The target is a cupin type-2 domain-containing protein, possibly one domain of it: MHENKKNLLDGSIAQYNDTAVPKIPVFAGNDITSEVYYFKPNQVLNAHRHPNGEQIFVFLKGEGKMKLGEHECDVKNGDTVFVPTGEWHEITNGSNEEMVAVQITKINAGAEYRG

The starting antibody Fv, numbered sequentially along each chain: VH: EVQLQESGPSLVKPSQTLSLTCSVTGDSISNGYWSWIRKFPGNKLEYMGYILDGRSALYHPSLKSRISITRDTSKNQYYLQLNSVTTEDTATYYCASLNLDVWGAGTTVTVSS VL: DIVLTQSPATLSVTPGDSVSLSCRASQSISPELHWYQQKSHESPRLLIKYVKDLESGIPSRFSGSGSGTDFTLSINSVETEDFGMYFCQQRDDHLATFGGGTKLEIK

The two are predicted to dock like this:
Amino acid sequence: MHENKKNLLDGSIAQYNDTAVPKIPVFAGNDITSEVYYFKPNQVLNAHRHPNGEQIFVFLKGEGKMKLGEHECDVKNGDTVFVPTGEWHEITNGSNEEMVAVQITKINAGAEYRG
Amino acid sequence: EVQLQESGPSLVKPSQTLSLTCSVTGDSISNGYWSWIRKFPGNKLEYMGYILDGRSALYHPSLKSRISITRDTSKNQYYLQLNSVTTEDTATYYCASLNLDVWGAGTTVTVSS
Amino acid sequence: DIVLTQSPATLSVTPGDSVSLSCRASQSISPELHWYQQKSHESPRLLIKYVKDLESGIPSRFSGSGSGTDFTLSINSVETEDFGMYFCQQRDDHLATFGGGTKLEIK
Repeated sequence: MHENKKNLLDGSIAQYNDTAVPKIPVFAGNDITSEVYYFKPNQVLNAHRHPNGEQIFVFLKGEGKMKLGEHECDVKNGDTVFVPTGEWHEITNGSNEEMVAVQITKINAGAEYRG
Repeated sequence: EVQLQESGPSLVKPSQTLSLTCSVTGDSISNGYWSWIRKFPGNKLEYMGYILDGRSALYHPSLKSRISITRDTSKNQYYLQLNSVTTEDTATYYCASLNLDVWGAGTTVTVSS
Repeated sequence: DIVLTQSPATLSVTPGDSVSLSCRASQSISPELHWYQQKSHESPRLLIKYVKDLESGIPSRFSGSGSGTDFTLSINSVETEDFGMYFCQQRDDHLATFGGGTKLEIK
């Protein structure tokens, strides 16, 4: 049970980078995977999509914006967002504070980036 | 300073299981995620997979049916098992941190009858 | 699957020359493109992370650039200790992918 639980807000696995948002694995199973993202102010998880899988994002700390397809909405801690297979999405920390989001994704979902 | 060292056989016969150990010093393996990589003759690198914890591992799709990566936190070691090897599995095997910023010295394994 | 194609396969130079090594991705990738050096009888060594960020202890003659599908490692004034293999690497969907490598050798 201890290995199946992680606290993503106590700093134990947190990583920040000035150039890009690091993609930090949380869990990998037979059916799903999970990554966590630690955003400095003004950082962007660049637009991408998963051609072979669905995804859920959960915002754990801070606030920002999420673009999903052609639509954009504000996101904050407590928000949960479903990303359909193949849907383009981008997450921006437009605030002056750190933002933390975790995602759960179908295994082998792949990724495509606009560049 | 984190250091990694591979150990195991240098020669394995076809159809057998290749078993390698990575010994980690300078930090607890519970504090990170750990990878296996191999380099084939001809200098091609292949990322084989990594382990996040005692039961969570992710593997290269071409290896998924015959690979297992496990760990033992009490020994501060993690392991590679590769079943049903062929001569095409001849390579230098490396253990490394997830971000591939710390690597072991590598161990060369030849698969030959 | 994403394929990283490195060119040229071999680059022969004289110390003091400046060189560029190419890494092309089969599709656009995130800026998580990293460069490694491997000298004879050594493990790979991280040189540059996130396209352009020099790893601690790496000489400033190394630099990285690029975006999308096209990435470059540049070495300004090659030194004798720079000869060896160079690999680009990206990580997508938890798994790393390496390019086929460029061998930098003395002319």

Every structure and binding effect described here is a computed prediction, not a measurement.

The first mutant combines heavy L58→K, light P31→D and light E32→D. L58 rests against target A28, P31 grazes target N46, and E32 lies along target K23. With these changes, predicted binding holds roughly steady, and the working design stays as it is. D32 forms a salt bridge with K23, but K58 and D31 only skim the target, and light R91 loses its hydrogen bond to the K23 backbone. Gains and losses may cancel.

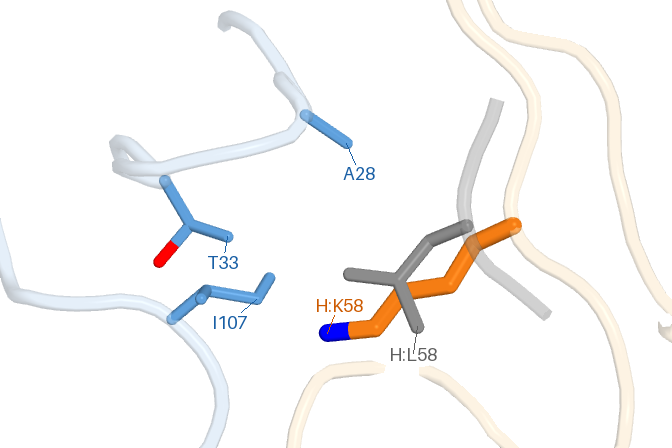
Heavy L58→K near target A28, T33 and I107, with the old side chain gray, the new one orange and target residues blue. Only one of the repeated predictions is pictured each time, with dashes for its possible hydrogen bonds; the description keeps to bonds found in a majority of the models.

Next come light I29→S and Y50→I. I29 brushes target Y113, while the Y50 ring covers target N17, T19 and A20. I'd call the pair a predicted loser for binding. I50 keeps N17 and T19 but misses A20, and the light R91 bond to the K23 backbone goes. A branched aliphatic side chain probably covers this stretch less well than a ring, though S29 may also weaken the support of its loop.

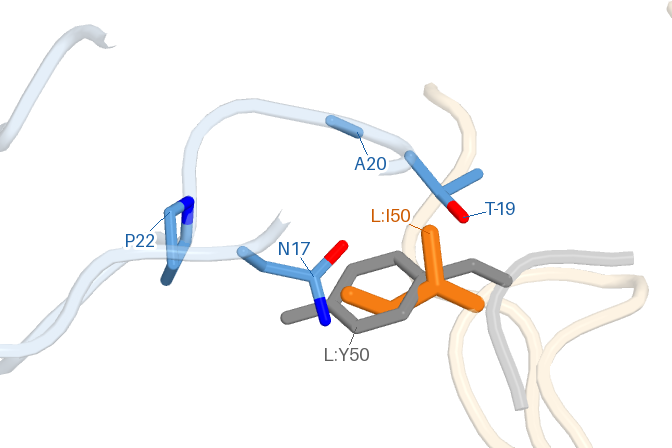
Light Y50→I beside target N17, T19, A20 and P22.

Light S28→F is paired with light E32→D. S28 contacts target Y113, and E32 lies along target K23. Compared with the working design, this mutant is predicted to enhance affinity, and both changes carry forward. F28 spreads across target Y113, R114 and G115, offering a broad surface to the chain's end, while the shorter acid at 32 forms a salt bridge with K23. Both are plausible gains, and neither is tested alone.

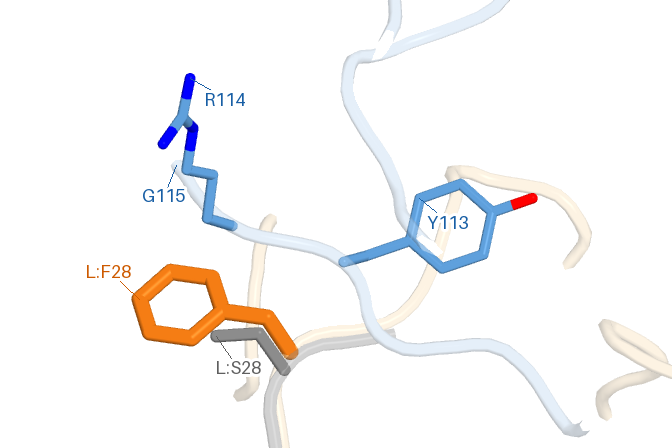
Light S28→F beside target Y113, R114 and G115.

Light Y50→F and D92→N each alter a polar group. Y50 covers target N17, T19 and A20; D92 pairs with the charge of target K23 and leans on Y113. When the mutant is modeled, the complex is destabilized. F50 keeps the ring's contacts and adds target P22. N92 offers K23 only a neutral hydrogen bond, and light S30 lets go of K23 and Y113. The lost charge is a likely cost, although the tyrosine hydroxyl may matter too.

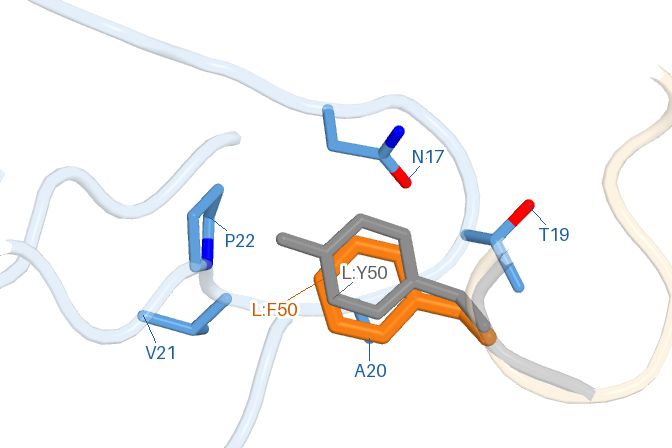
Light Y50→F along target N17, T19, A20 and P22.

Light P31→H and Y50→S replace a proline that grazes target A20 and N46 and the ring covering N17, T19 and A20. With these changes, predicted binding weakens sharply. The mutant cannot be placed reliably on the target, so its contacts offer no explanation. In general, serine cannot fill a tyrosine's space, and removing a proline can loosen a loop.

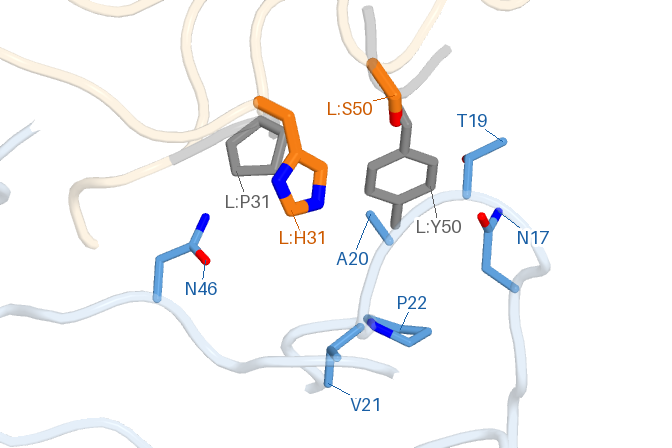
Light Y50→S and P31→H near target N17, T19, A20, P22 and N46.

In light I29→T with D93→N, the original residues brush target Y113 and rest against target G110, respectively. I'd call this mutant a loser for predicted binding. Both contacts survive, and light H94 even gains a hydrogen bond to target E35, so the contacts do not explain the decline. I29 may help shape its loop from within, or the charge of D93 may count.

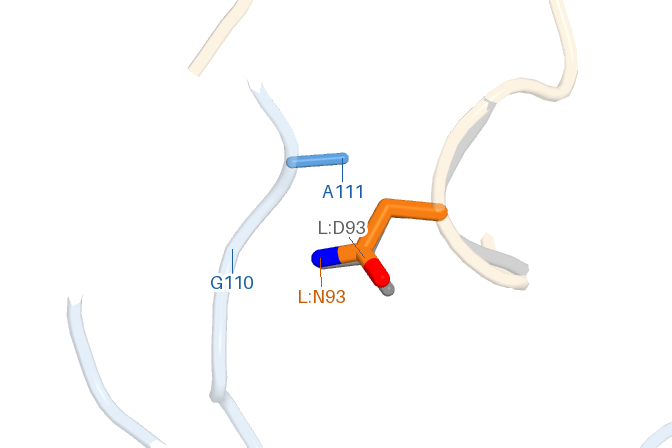
Light D93→N beside target G110 and A111.

Heavy L52→K and R55→S both fall in CDR-H2. L52 lies across target P25, V26, F27 and A28, whereas R55 only just reaches target E3. The pair is predicted to reduce affinity greatly, and no dependable binding geometry emerges. My suspicion falls on the lysine, which would bring a charge against a nonpolar strand, but the two changes are not separated.

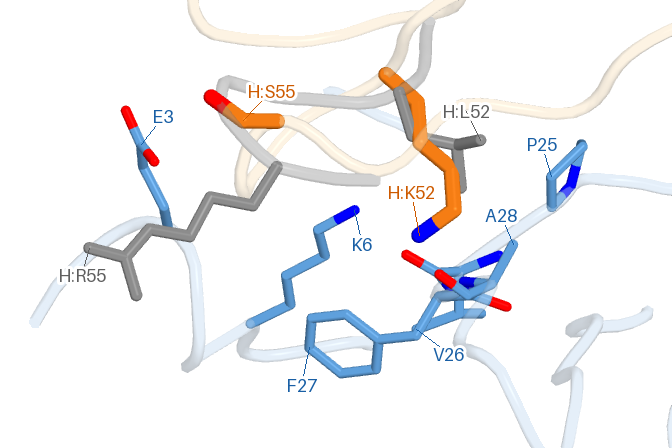
Heavy L52→K and R55→S, laid onto the working design's pose, near target E3, K6 and P25 to A28.

Heavy G54→P, R55→G and N99→Q are made together. G54 and R55 sit at the fringe of target E3, and N99 hydrogen-bonds to target Q15. When these are modeled, the complex is stabilized, and all three join the working design. P54 meets target F27, G55 has no lasting contact, and Q99 only skims Q15 and I24. Heavy D53 now lies against target K6 and F27 and makes a backbone-to-backbone hydrogen bond with A28, as heavy S56 gives up its bond there. Proline followed by glycine suits a tight turn, so the benefit may come from a reshaped loop.

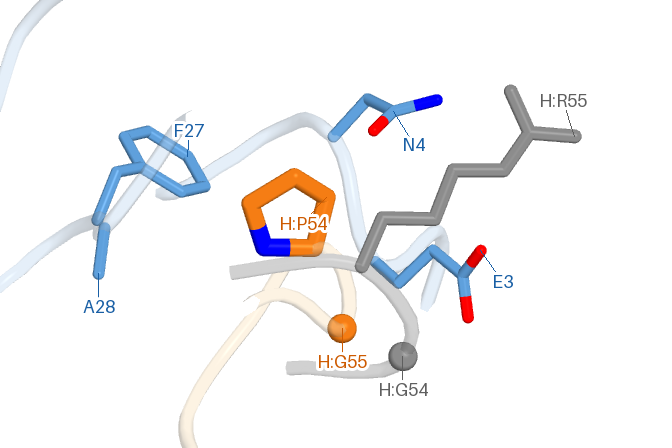
Heavy G54→P and R55→G, with the old binder laid onto the new pose, near target E3, N4, F27 and A28.

Heavy Y33→V comes with light D92→Y. Y33 sits against target P25, and D92 forms a salt bridge with target K23 while touching Y113. With this pair, predicted binding weakens greatly. V33 still reaches P25, and Y92 hydrogen-bonds to the backbone of target A111 and E112, but the salt bridge is gone, as is the light S30 bond to K23. As with D92→N, new contacts apparently fail to replace the charge; the smaller side chain at 33 may add to the cost.

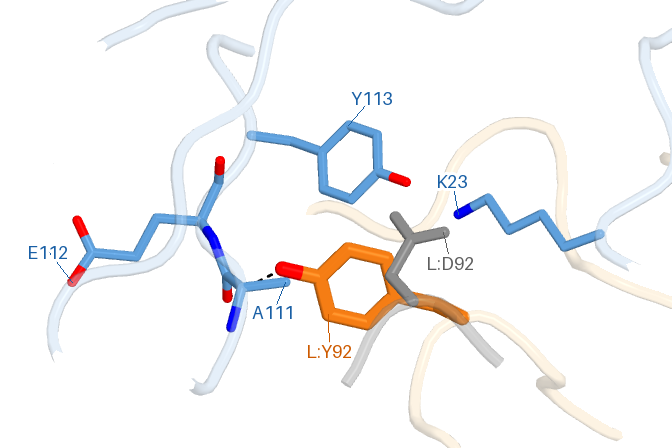
Light D92→Y among target K23, A111, E112 and Y113.

Heavy G32→D and light D53→E follow. G32 makes no persistent contact with the target, and light D53 hydrogen-bonds to target N17. I'd call this mutant a predicted winner for binding, and both changes are kept. Light E53 bonds to both N17 and T19, suggesting that the longer acid spans this polar patch better. Heavy D32 stays clear of the target, so any contribution from it is presumably indirect.

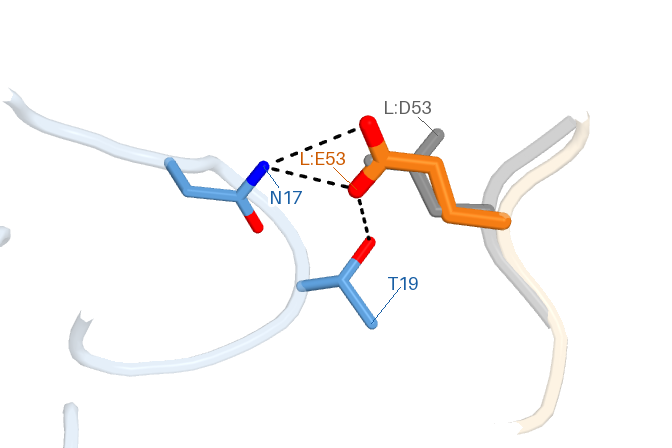
Light D53→E beside target N17 and T19.

Heavy Y33→W, L52→W and D53→W put tryptophans around one target strand. Y33 contacts target P25, and L52 covers P25 through A28. D53 sits near the like charge of target E3, but forms a salt bridge with K6, touches F27 and bonds to the A28 backbone. The mutant is predicted to reduce affinity severely, and its placement is too uncertain to yield contacts. Crowding and the loss of the K6 charge partner are both plausible causes.

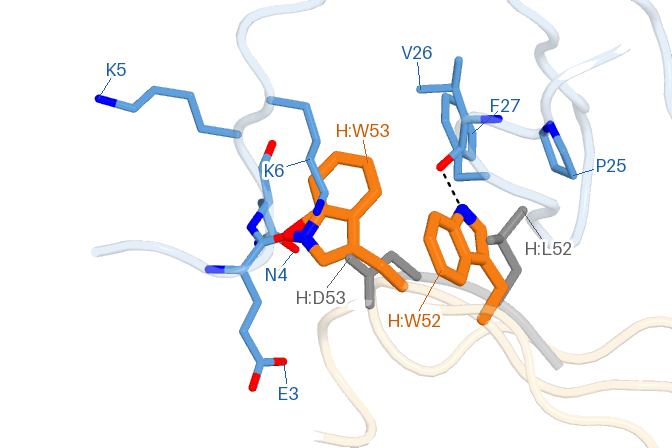
Heavy D53→W and L52→W near target E3, K6, P25, V26 and F27.

Heavy D53→N and P54→L alter the residue that pairs with target K6 and the proline against target F27. When they are modeled, the complex is strongly destabilized. N53 bonds to the target E3 backbone but loses the K6 salt bridge and the A28 bond. L54 touches target E3, N4 and F27, while heavy L52 slips off V26 and heavy S30 releases K6. The loop seems to sit differently, and removing the repulsion with E3 does not make up for it.

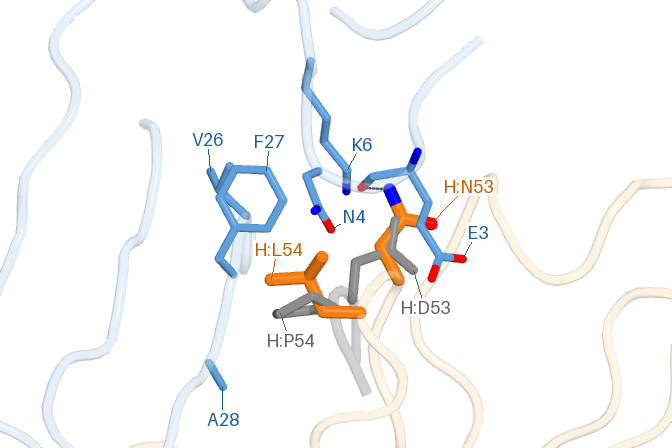
Heavy D53→N and P54→L near target E3, K6, V26, F27 and A28.

Heavy P54→Y is combined with light D93→E. P54 rests against target F27; D93 touches target G110 and hydrogen-bonds to the A111 backbone. With these changes, predicted binding falls steeply. Y54 reaches target E3, F27 and the A28 backbone, yet heavy L52 loses P25 and V26, and E93 has no stable contact. Like leucine at 54, tyrosine seems to gain local contacts at the expense of L52. The extra length at light 93 may also be a poor fit.

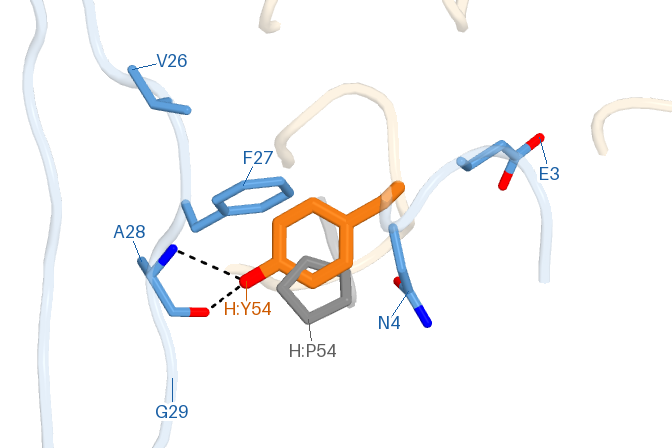
Heavy P54→Y near target E3, V26, F27 and A28.

Light D32→S and E53→R replace the acid that pairs with target K23 and the acid bonded to target N17 and T19. I'd call this a heavy loser for predicted binding. S32 drops out of the interface, and R53 keeps a bond to N17 but merely lies against T19. Losing the K23 salt bridge probably hurts, though the charge reversal at 53 could share the blame.

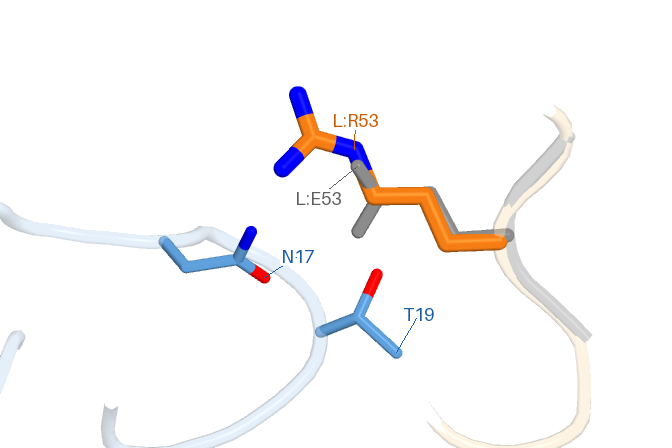
Light E53→R beside target N17 and T19.

Light I29→A, D32→E and Y50→F affect the residues that brush target Y113, pair with K23, and cover N17, T19 and A20, respectively. Against the working design, they are predicted to reduce affinity. F50 again adds target P22. E32 bonds to the K23 backbone instead of its charged tip, and light S30 and D92 lose their bonds to that lysine too. This suggests that the length of the acid matters as well as its charge, although the other changes cloud the comparison.

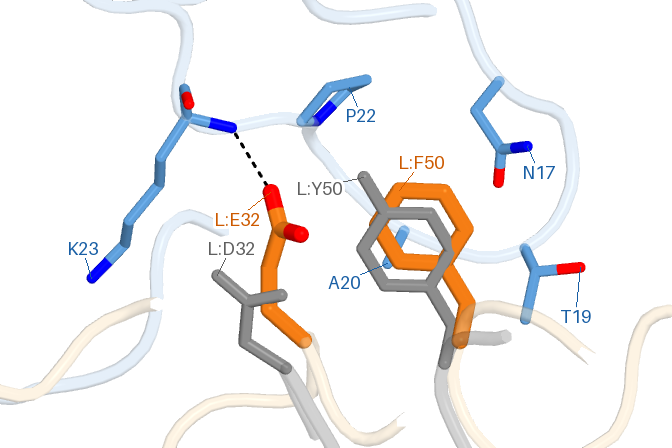
Light Y50→F and D32→E along target N17, T19, A20, P22 and K23.

Light I29→L, S30→T and Y50→T are tried together. I29 grazes target Y113, S30 bonds to K23 and touches Y113, and Y50 covers N17, T19 and A20. When they are modeled, the complex is greatly destabilized. T30 preserves the serine's contacts and L29 drifts off the target, while T50 retains only T19. The uncovered patch around N17 and A20 is the most visible explanation.

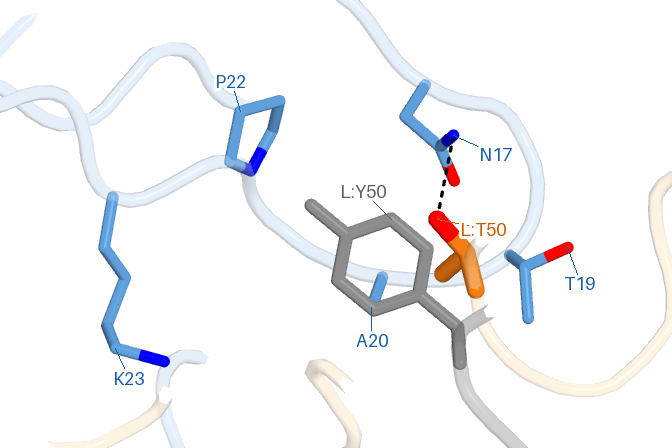
Light Y50→T near target N17, T19, A20, P22 and K23.

Heavy D53→H and L58→W join light Y50→L. D53 engages target K6, F27 and A28 next to E3, L58 lies against target T33 and I107, and Y50 covers N17 through A20. With these changes, predicted binding weakens drastically. No trustworthy arrangement of the complex results, so the cause is open, but the mutant gives up both the acid facing K6 and the ring at light 50.

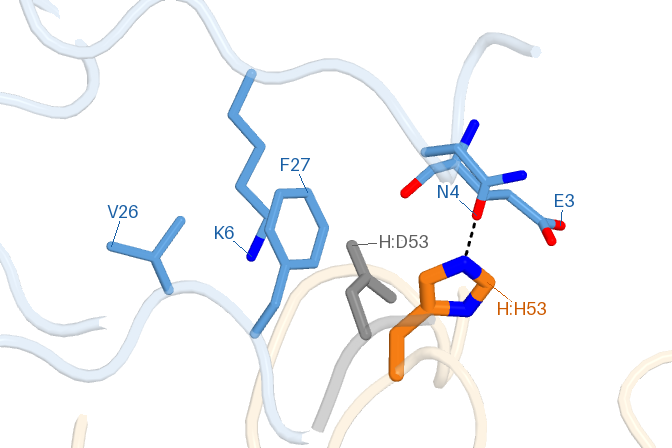
Heavy D53→H near target E3, K6, V26 and F27.

Heavy Y33→E and P54→G come with light S30→N. Y33 contacts target P25, P54 contacts F27, and S30 bonds to K23 beside Y113. I'd call this mutant a loser for predicted binding, by a wide margin. Its position on the target is unresolved. A charge against P25, a more flexible turn and a larger residue beside K23 could each contribute.

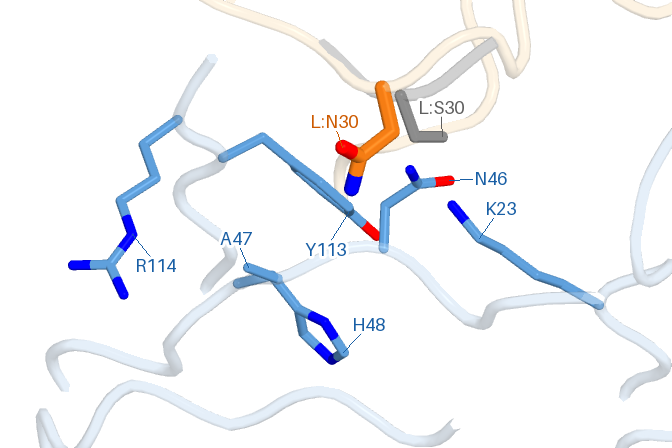
Light S30→N, laid onto the working design's pose, near target K23, N46, Y113 and R114.

The best design carries heavy G32→D, G54→P, R55→G and N99→Q with light S28→F, E32→D and D53→E. It is predicted to bind far better than the start, with a confidently modeled interface: VH: EVQLQESGPSLVKPSQTLSLTCSVTGDSISNDYWSWIRKFPGNKLEYMGYILDPGSALYHPSLKSRISITRDTSKNQYYLQLNSVTTEDTATYYCASLQLDVWGAGTTVTVSS VL: DIVLTQSPATLSVTPGDSVSLSCRASQFISPDLHWYQQKSHESPRLLIKYVKELESGIPSRFSGSGSGTDFTLSINSVETEDFGMYFCQQRDDHLATFGGGTKLEIK

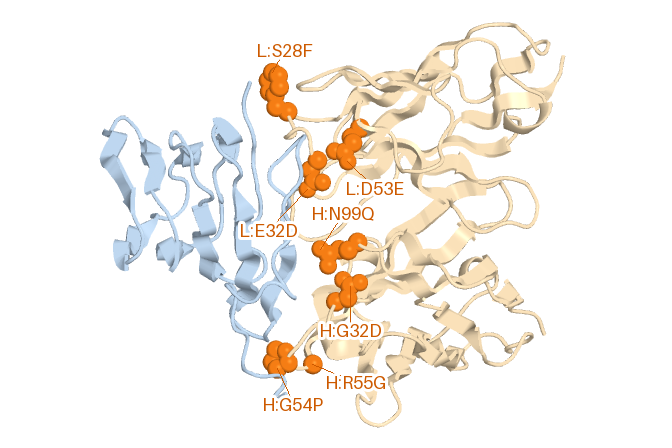
The final complex, with the target pale blue, the binder pale orange and side chains that differ from the start as orange spheres.

The predictions favor a close, nonpolar fit to target P25 through A28, supplied by heavy Y33, L52 and a compact P54–G55 turn. They also favor short acids at the target's lysines: heavy D53 for K6, and light D32 and D92 for K23, helped by the hydroxyl of light S30. Target Y113 through G115 suits an aromatic at light 28, and the N17 to A20 loop suits tyrosine at light 50 with glutamate at light 53. Heavy R71 pairing with target E3, heavy L58 against T33 and I107, light D93 at G110 and A111, and light H94 bonded to E35 round out the interface.

The modeled results argue against charge or extra bulk along the P25 strand, and against neutralizing the lysines' partners or lengthening light D32. Every mutant replacing light Y50, light I29 or heavy P54 also fares worse. Because all changes come in combinations, these preferences are inferences about individual positions, and added contacts seem to help only when the existing charge pairs and strand contacts survive.